Engineer: What is the target, and where does the binder sit?

Analyst: It is an antibiotic biosynthesis monooxygenase from Sphingomonadales. The site spans a helical surface and a neighbouring strand, with hydrophobic side chains flanked by acidic ones. All structures here are predicted, and the binding outcomes are computed from them rather than measured.

Engineer: The target sequence is: MRDRVIAEFPVKAGKRDEFEATLRSALPDTRAFDGCRDIKVFYDEERNTFVLIEKWDSFAHYDKYIAWRMETGLGAMLDPLLEDGAAALKISRLKATDI

The starting binder is: SERDEREAERLIRELERRLRRLERKARRAGKKLRRKVYEEARDKRSMLKLIRNFIRRGASPSMIRLMIPILRKALREADELERELR

Here is the predicted structure of the unmutated complex.
Amino acid sequence: MRDRVIAEFPVKAGKRDEFEATLRSALPDTRAFDGCRDIKVFYDEERNTFVLIEKWDSFAHYDKYIAWRMETGLGAMLDPLLEDGAAALKISRLKATDI
Amino acid sequence: SERDEREAERLIRELERRLRRLERKARRAGKKLRRKVYEEARDKRSMLKLIRNFIRRGASPSMIRLMIPILRKALREADELERELR
């Protein structure tokens, strides 16, 4: 519950609006996916990067979700929109601490 | 596991070879079929970029196991597309 998934999408110059529209179109299915509890979307202007901060029931639930996206075209959707293509997507699985 | 990691890499390399072969054969196809082959190959290469990125960043054993049926399906789709070129 306190663990987080962070997804970072560094977009190509000029693609911010198109990527935002893509997120708005895709996120309803993500929010409905088994185990998804919350997704907050942020934009980092200095890096031209959308940052998603996500809560999932477990990393295993997230892994099933991302596998479904890979099978249903995530690479093809990202490759023209991200700086350096689909390989630019960065996903971090972060365990909570007591700090 | 190490076995699953080796299998995923084998499938990735096999798919890359199939895509190159498809593109070579498609060069002699009619315009419509050639475009279809190139588009499907491009989409599969984009999927492979994402998969390789996850592996490079340390995909968990469970994530690698989930990738295997995805790669096998892509190979079957490539084989089906090659049959259209005949």

The first trial changes binder Asp43 to Val in helix 2 and Met63 to Trp in helix 3. What happens?

Analyst: The pair is expected to reduce affinity. Val43 only grazes target Ala76, where Asp packed. Trp63 keeps target Asp63 and Met70 but loses Ile66 and Ala67, perhaps because a rigid ring fits less readily than flexible Met.

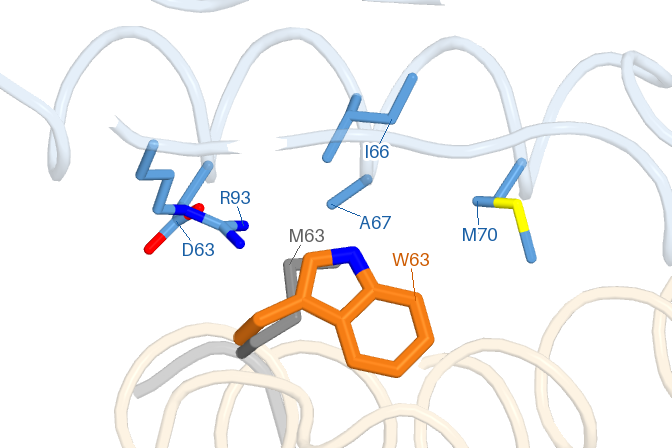
Binder Met63 to Trp near target Asp63, Ile66, Ala67 and Met70, with the old side chain gray, the new one orange and target residues blue. Each close-up shows one of several predicted models, with close polar atoms joined by dashes; the description keeps to bonds found in a majority of the models.

Engineer: What about Lys49 to Glu in helix 2, with Met67 to Gln in helix 3?

Analyst: Affinity is expected to fall. Position 49 loses its salt bridge to target Asp79, and Gln67 merely brushes target Met70, which Met packed against. A polar amide probably suits that greasy neighbour poorly.

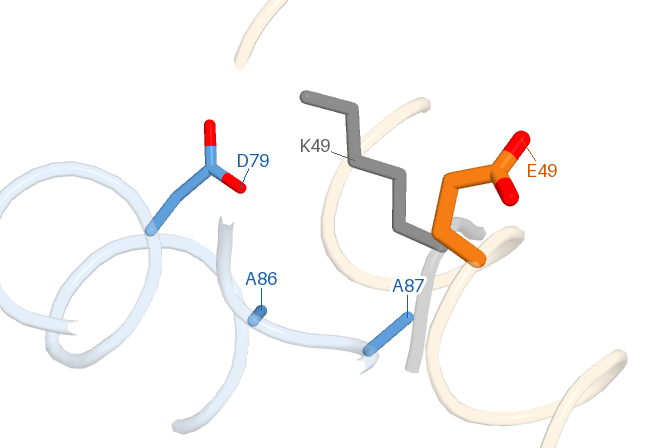
Binder Lys49 to Glu near target Asp79 and Ala87.

Engineer: And Asn53 to Asp in helix 2, with Ser60 to Arg in the following loop?

Analyst: A large reduction in affinity is expected. Asp lacks Asn's donor group, and the hydrogen bonds to the target backbone at Ala87 and Leu89 disappear. Arg60 forms a salt bridge with target Asp63 but approaches the like-charged Arg93, which may offset it.

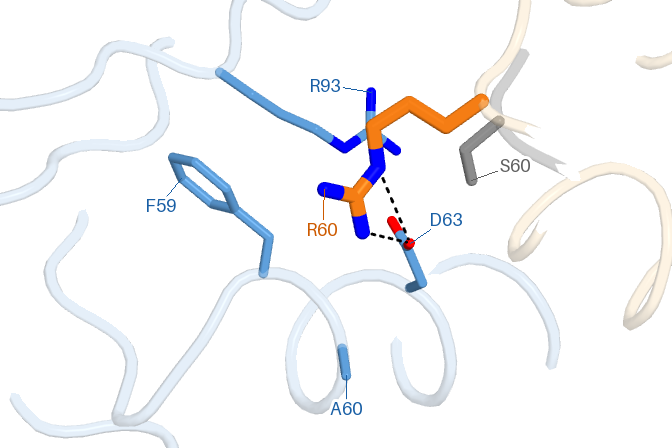
Binder Ser60 to Arg near target Phe59, Asp63 and Arg93.

Engineer: How do Arg57 to Leu in helix 2 and Ser62 to Asn in helix 3 fare?

Analyst: They are expected to enhance affinity, and both enter the working design. Asn62 hydrogen-bonds to target Asp63, which Ser hardly reached. Leu57 gives up Arg's packing on target Lys90, but removing a positive charge beside that lysine may help.

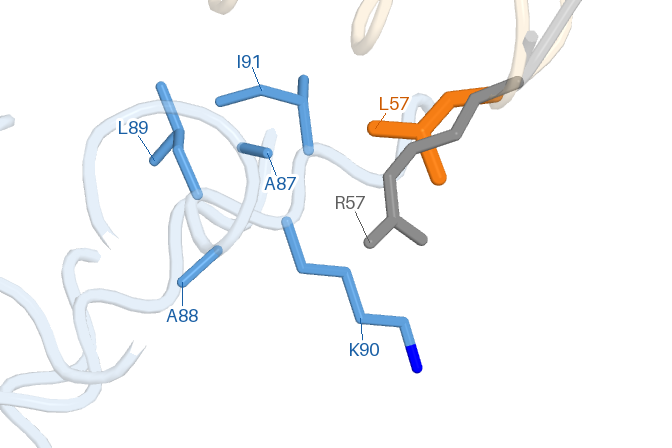
Binder Arg57 to Leu near target Leu89, Lys90 and Ile91.

Engineer: From there, what about Ser60 to Lys, with Ile70 to Phe in helix 3?

Analyst: This is expected to reduce affinity sharply, though the binder cannot be placed reliably, so its new contacts are unknown. In the working design, Ser60 hydrogen-bonds to target Asp63 and Arg93, and Ile70 rests on target Ala67 and Glu71. Either larger side chain might crowd the interface.

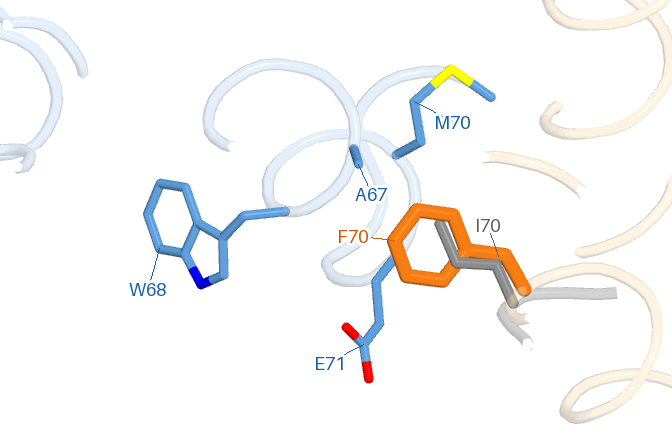
Binder Ile70 to Phe near target Ala67, Met70 and Glu71.

Engineer: Suppose we change Ser46 to Leu in helix 2, and Met67 to Gly?

Analyst: Expected affinity drops steeply, with no trustworthy model of the complex. Leu cannot make Ser46's hydrogen bond to target Asp79. Gly has no side chain to cover target Met70 and tends to destabilize helices. Both are plausible causes.

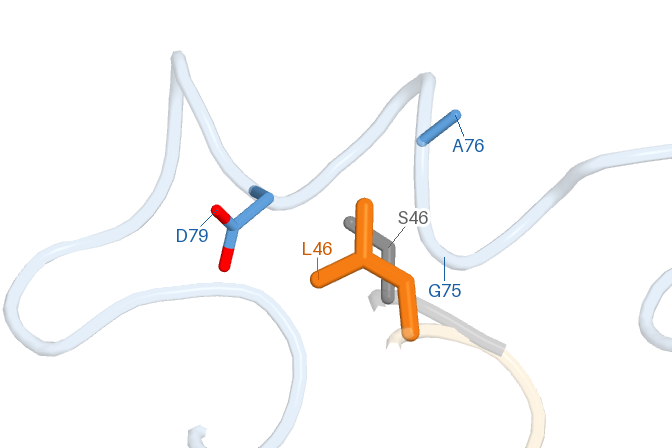
Binder Ser46 to Leu near target Gly75, Ala76 and Asp79.

Engineer: What comes of Asn53 to Ser with Leu57 to Gln?

Analyst: Enhanced affinity is expected, and the working design takes both substitutions. Ser53 keeps the hydrogen bond to target Ala87's backbone while giving up the one to Leu89. Gln57 bonds to the backbone of target Leu89 and Ile91, where Leu made only glancing contact. Its amide can both donate and accept, which likely suits an exposed strand edge.

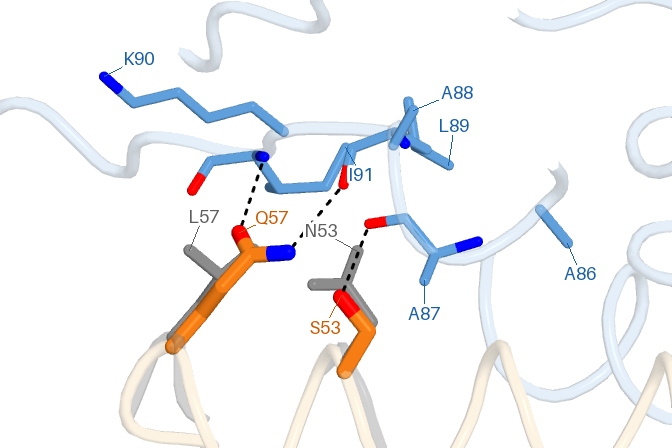
Binder Asn53 to Ser and Leu57 to Gln near target Ala87, Leu89 and Ile91.

Engineer: And Ser53 to Tyr, with Lys73 to Gln in helix 3?

Analyst: These are expected to reduce affinity greatly. Tyr53 trades its bond to target Ala87 for the backbone of Leu89 and Ile91, apparently displacing binder Gln57, which loses those bonds. Neutral Gln73 also forfeits Lys's salt bridge to target Glu71.

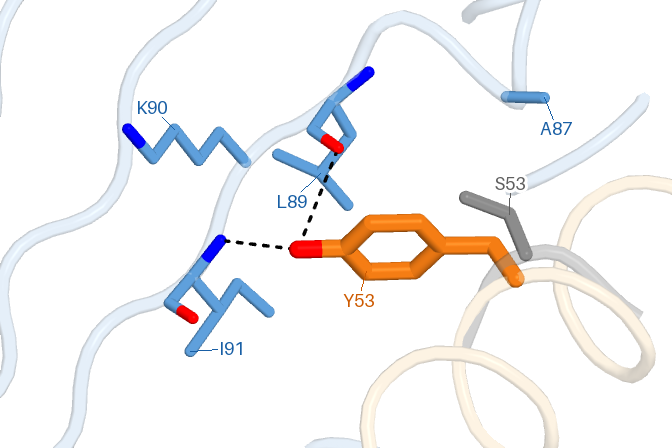
Binder Ser53 to Tyr near target Ala87, Leu89 and Ile91.

Engineer: What does Leu50 to Thr in helix 2 do, alongside Ser60 to Asp?

Analyst: Affinity is expected to fall a long way. Thr50 touches target Met70 and bonds to Ala86's backbone, but abandons Leu's packing on Leu74, Gly75 and Leu89. Asp60 replaces a hydrogen bond to target Asp63 with a nearby negative charge, which is probably repulsive.

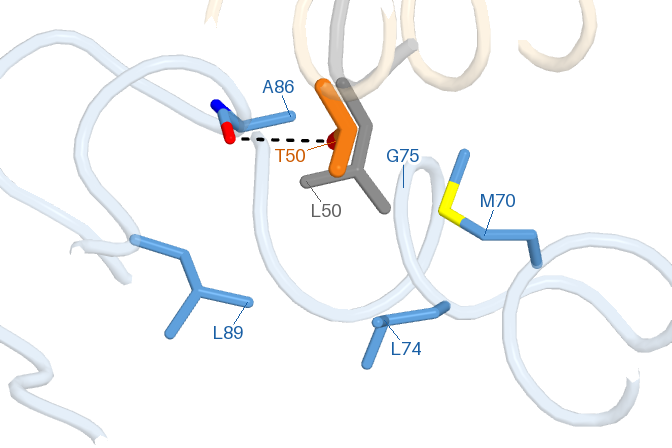
Binder Leu50 to Thr near target Met70, Leu74, Ala86 and Leu89.

Engineer: How about Leu50 to Phe, with its neighbour Ile51 to Leu?

Analyst: The expected result is much reduced affinity. Phe50 loses target Gly75 but reaches Ile66 and Met70, and Leu51 packs on Met70, which Ile only skimmed. However, binder Phe54 loses target Leu89 and binder Met67 loses target Met70. The added bulk may displace useful packing.

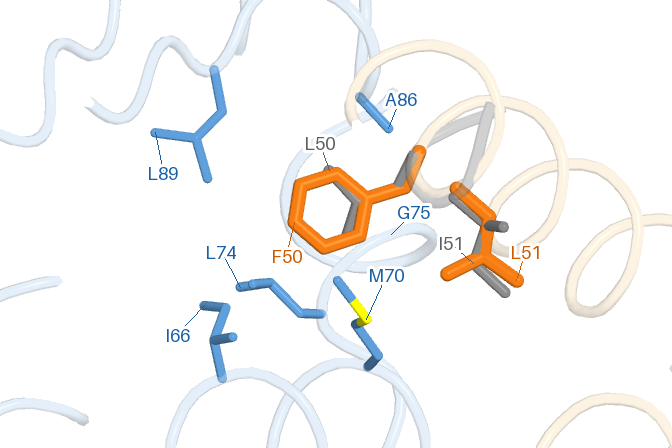
Binder Leu50 to Phe and Ile51 to Leu near target Ile66, Met70, Leu74 and Leu89.

Engineer: What if we change Asn62 to Phe and Ile70 to Arg?

Analyst: That is expected to reduce affinity substantially. Phe62 lies against target Ala60, Asp63 and Lys64 but cannot make Asn's hydrogen bond. Arg70 gains a salt bridge to target Glu71 and a bond to Ala67's backbone, yet loses Ile's packing on Met70. Binder Met63 also loses target Ala67 and Met70, so the gains seem insufficient compensation.

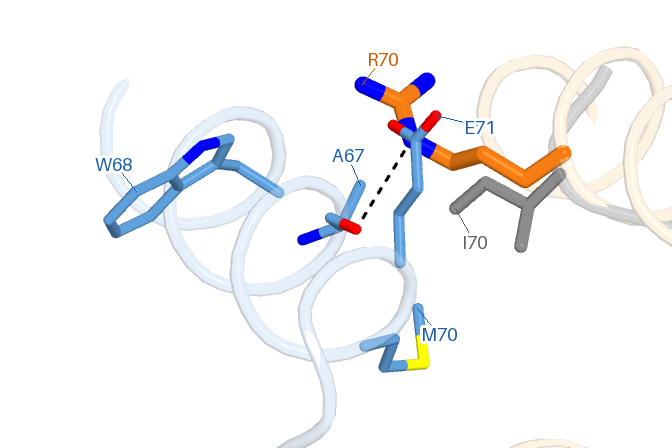
Binder Ile70 to Arg near target Ala67, Met70 and Glu71.

Engineer: And Glu23 to His in helix 1, with Pro61 to Gly in helix 3?

Analyst: Affinity is expected to stay about the same, and neither is kept. Neither position holds a lasting contact with the target, before or after. Binder Met63 loses target Ala67 and Met70 here too, so that loss alone probably doesn't explain a large drop.

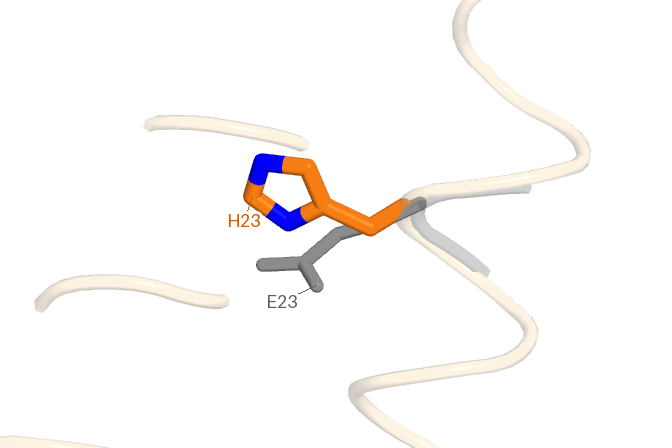
Binder Glu23 to His, with no target residue near enough to draw.

Engineer: What follows from Ile51 to Tyr with Ser60 to Ala?

Analyst: A large loss of affinity is expected. Tyr51 packs more fully than Ile on target Met70, but Ala60 lacks the hydroxyl that bonded to target Asp63. Binder Met63 also loses target Asp63, Ala67 and Met70. Ser60's bond may help seat this region, though the tyrosine's bulk could equally be responsible.

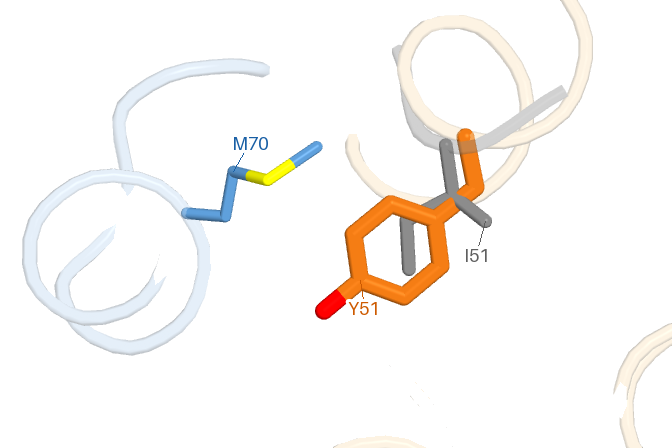
Binder Ile51 to Tyr beside target Met70.

Engineer: What about Phe54 to Pro in helix 2, with Gln57 to Asn?

Analyst: Together they are expected to reduce affinity severely. Phe54 covered target Ile66, Met70, Leu89 and Ile91, whereas Pro scarcely reaches Met70 and may kink the helix. Asn57 loses Gln's bonds to the target backbone, presumably because it is too short.

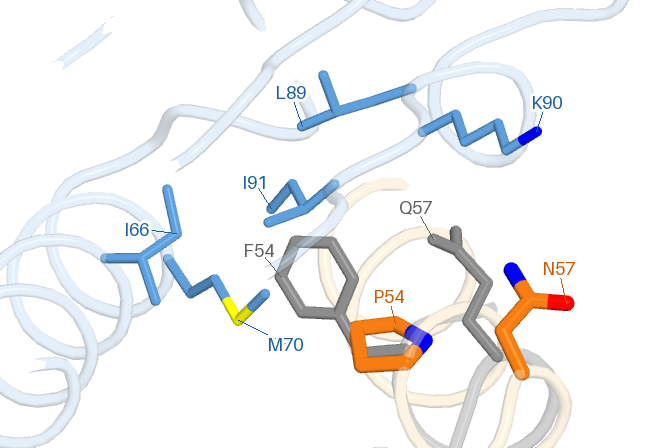
Binder Phe54 to Pro and Gln57 to Asn near target Ile66, Met70, Leu89 and Ile91.

Engineer: And Lys49 to Met, with Leu66 to Lys in helix 3?

Analyst: Reduced affinity is expected. Uncharged Met49 drops the salt bridge to target Asp79. Lys66 packs on target Asp63, Lys64 and Ala67 just as Leu did, while binder Met67 loses target Met70. The cost can't be assigned to either substitution alone.

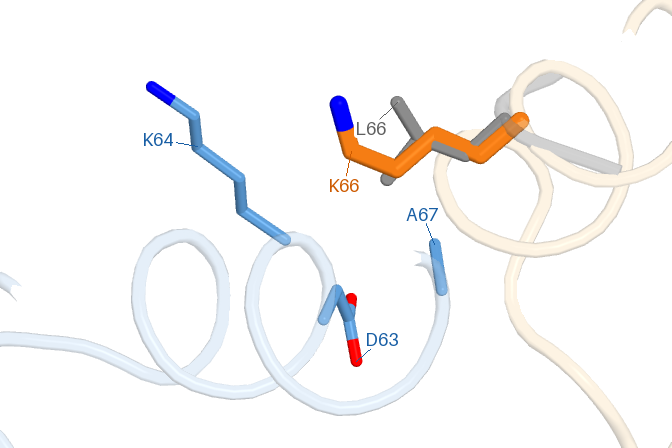
Binder Leu66 to Lys near target Asp63, Lys64 and Ala67.

Engineer: How does the binder fare with Met63 to Leu and Met67 to Ile?

Analyst: These are expected to enhance affinity and join the working design. Leu63 keeps target Asp63 and Ile66 while releasing Ala67 and Met70. Ile67 retains Met's contact with target Met70, and binder Ile51 now packs there too. The contacts don't clearly explain the gain, though less flexible side chains may cost less to immobilize.

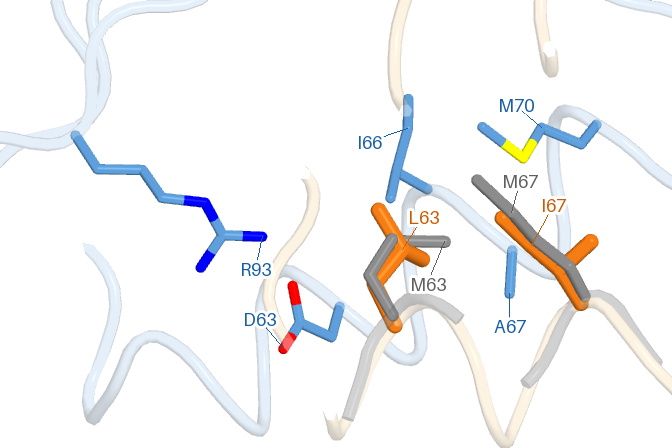
Binder Met63 to Leu and Met67 to Ile near target Asp63, Ile66, Ala67 and Met70.

Engineer: What about Lys49 to Asp with Leu66 to Arg?

Analyst: Affinity is expected to be essentially unchanged, so the working design stands. Arg66 keeps Leu's packing on target Asp63, Lys64 and Ala67. Asp49 swaps the salt bridge for a like charge beside target Asp79. The contacts don't explain this tolerance, but it suggests that bridge is not essential.

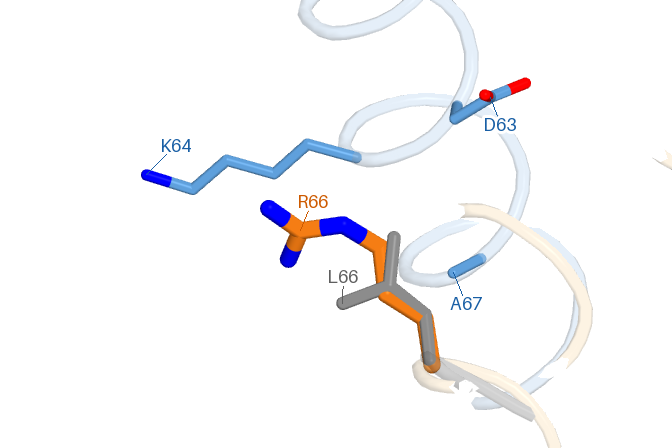
Binder Leu66 to Arg near target Asp63, Lys64 and Ala67.

Engineer: Which design is best overall?

Analyst: The one carrying Asn53 to Ser, Arg57 to Gln, Ser62 to Asn, Met63 to Leu and Met67 to Ile. Its interface is confidently predicted, and its expected affinity is far above the starting binder's.

Its sequence is: SERDEREAERLIRELERRLRRLERKARRAGKKLRRKVYEEARDKRSMLKLIRSFIRQGASPNLIRLIIPILRKALREADELERELR

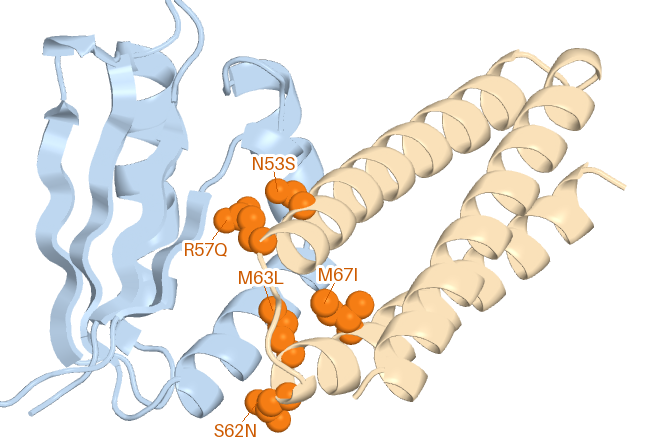
The final complex, with the target pale blue, the binder pale orange and side chains that differ from the start as orange spheres.

Engineer: So what does this target want from a binder?

Analyst: With every substitution paired, individual roles remain inferences. The predictions favor a hydrophobic centre, with binder Leu50 and Phe54 covering target Ile66, Met70, Leu74, Leu89 and Ile91, supported by medium-sized aliphatic side chains at binder positions 51, 63, 67 and 70.

Around it, they favor neutral hydrogen-bonding groups: binder Ser53 and Gln57 for the target backbone from Ala87 to Ile91, Ser60 and Asn62 for target Asp63, and Ser46 for target Asp79. Binder Lys49 and Lys73 complement the target's acids, though Lys49 appears replaceable in some settings.

They disfavor extra aromatic bulk in the interface, Pro or Gly at helical contact positions, and replacing binder Ser60, especially with a charge between target Asp63 and Arg93.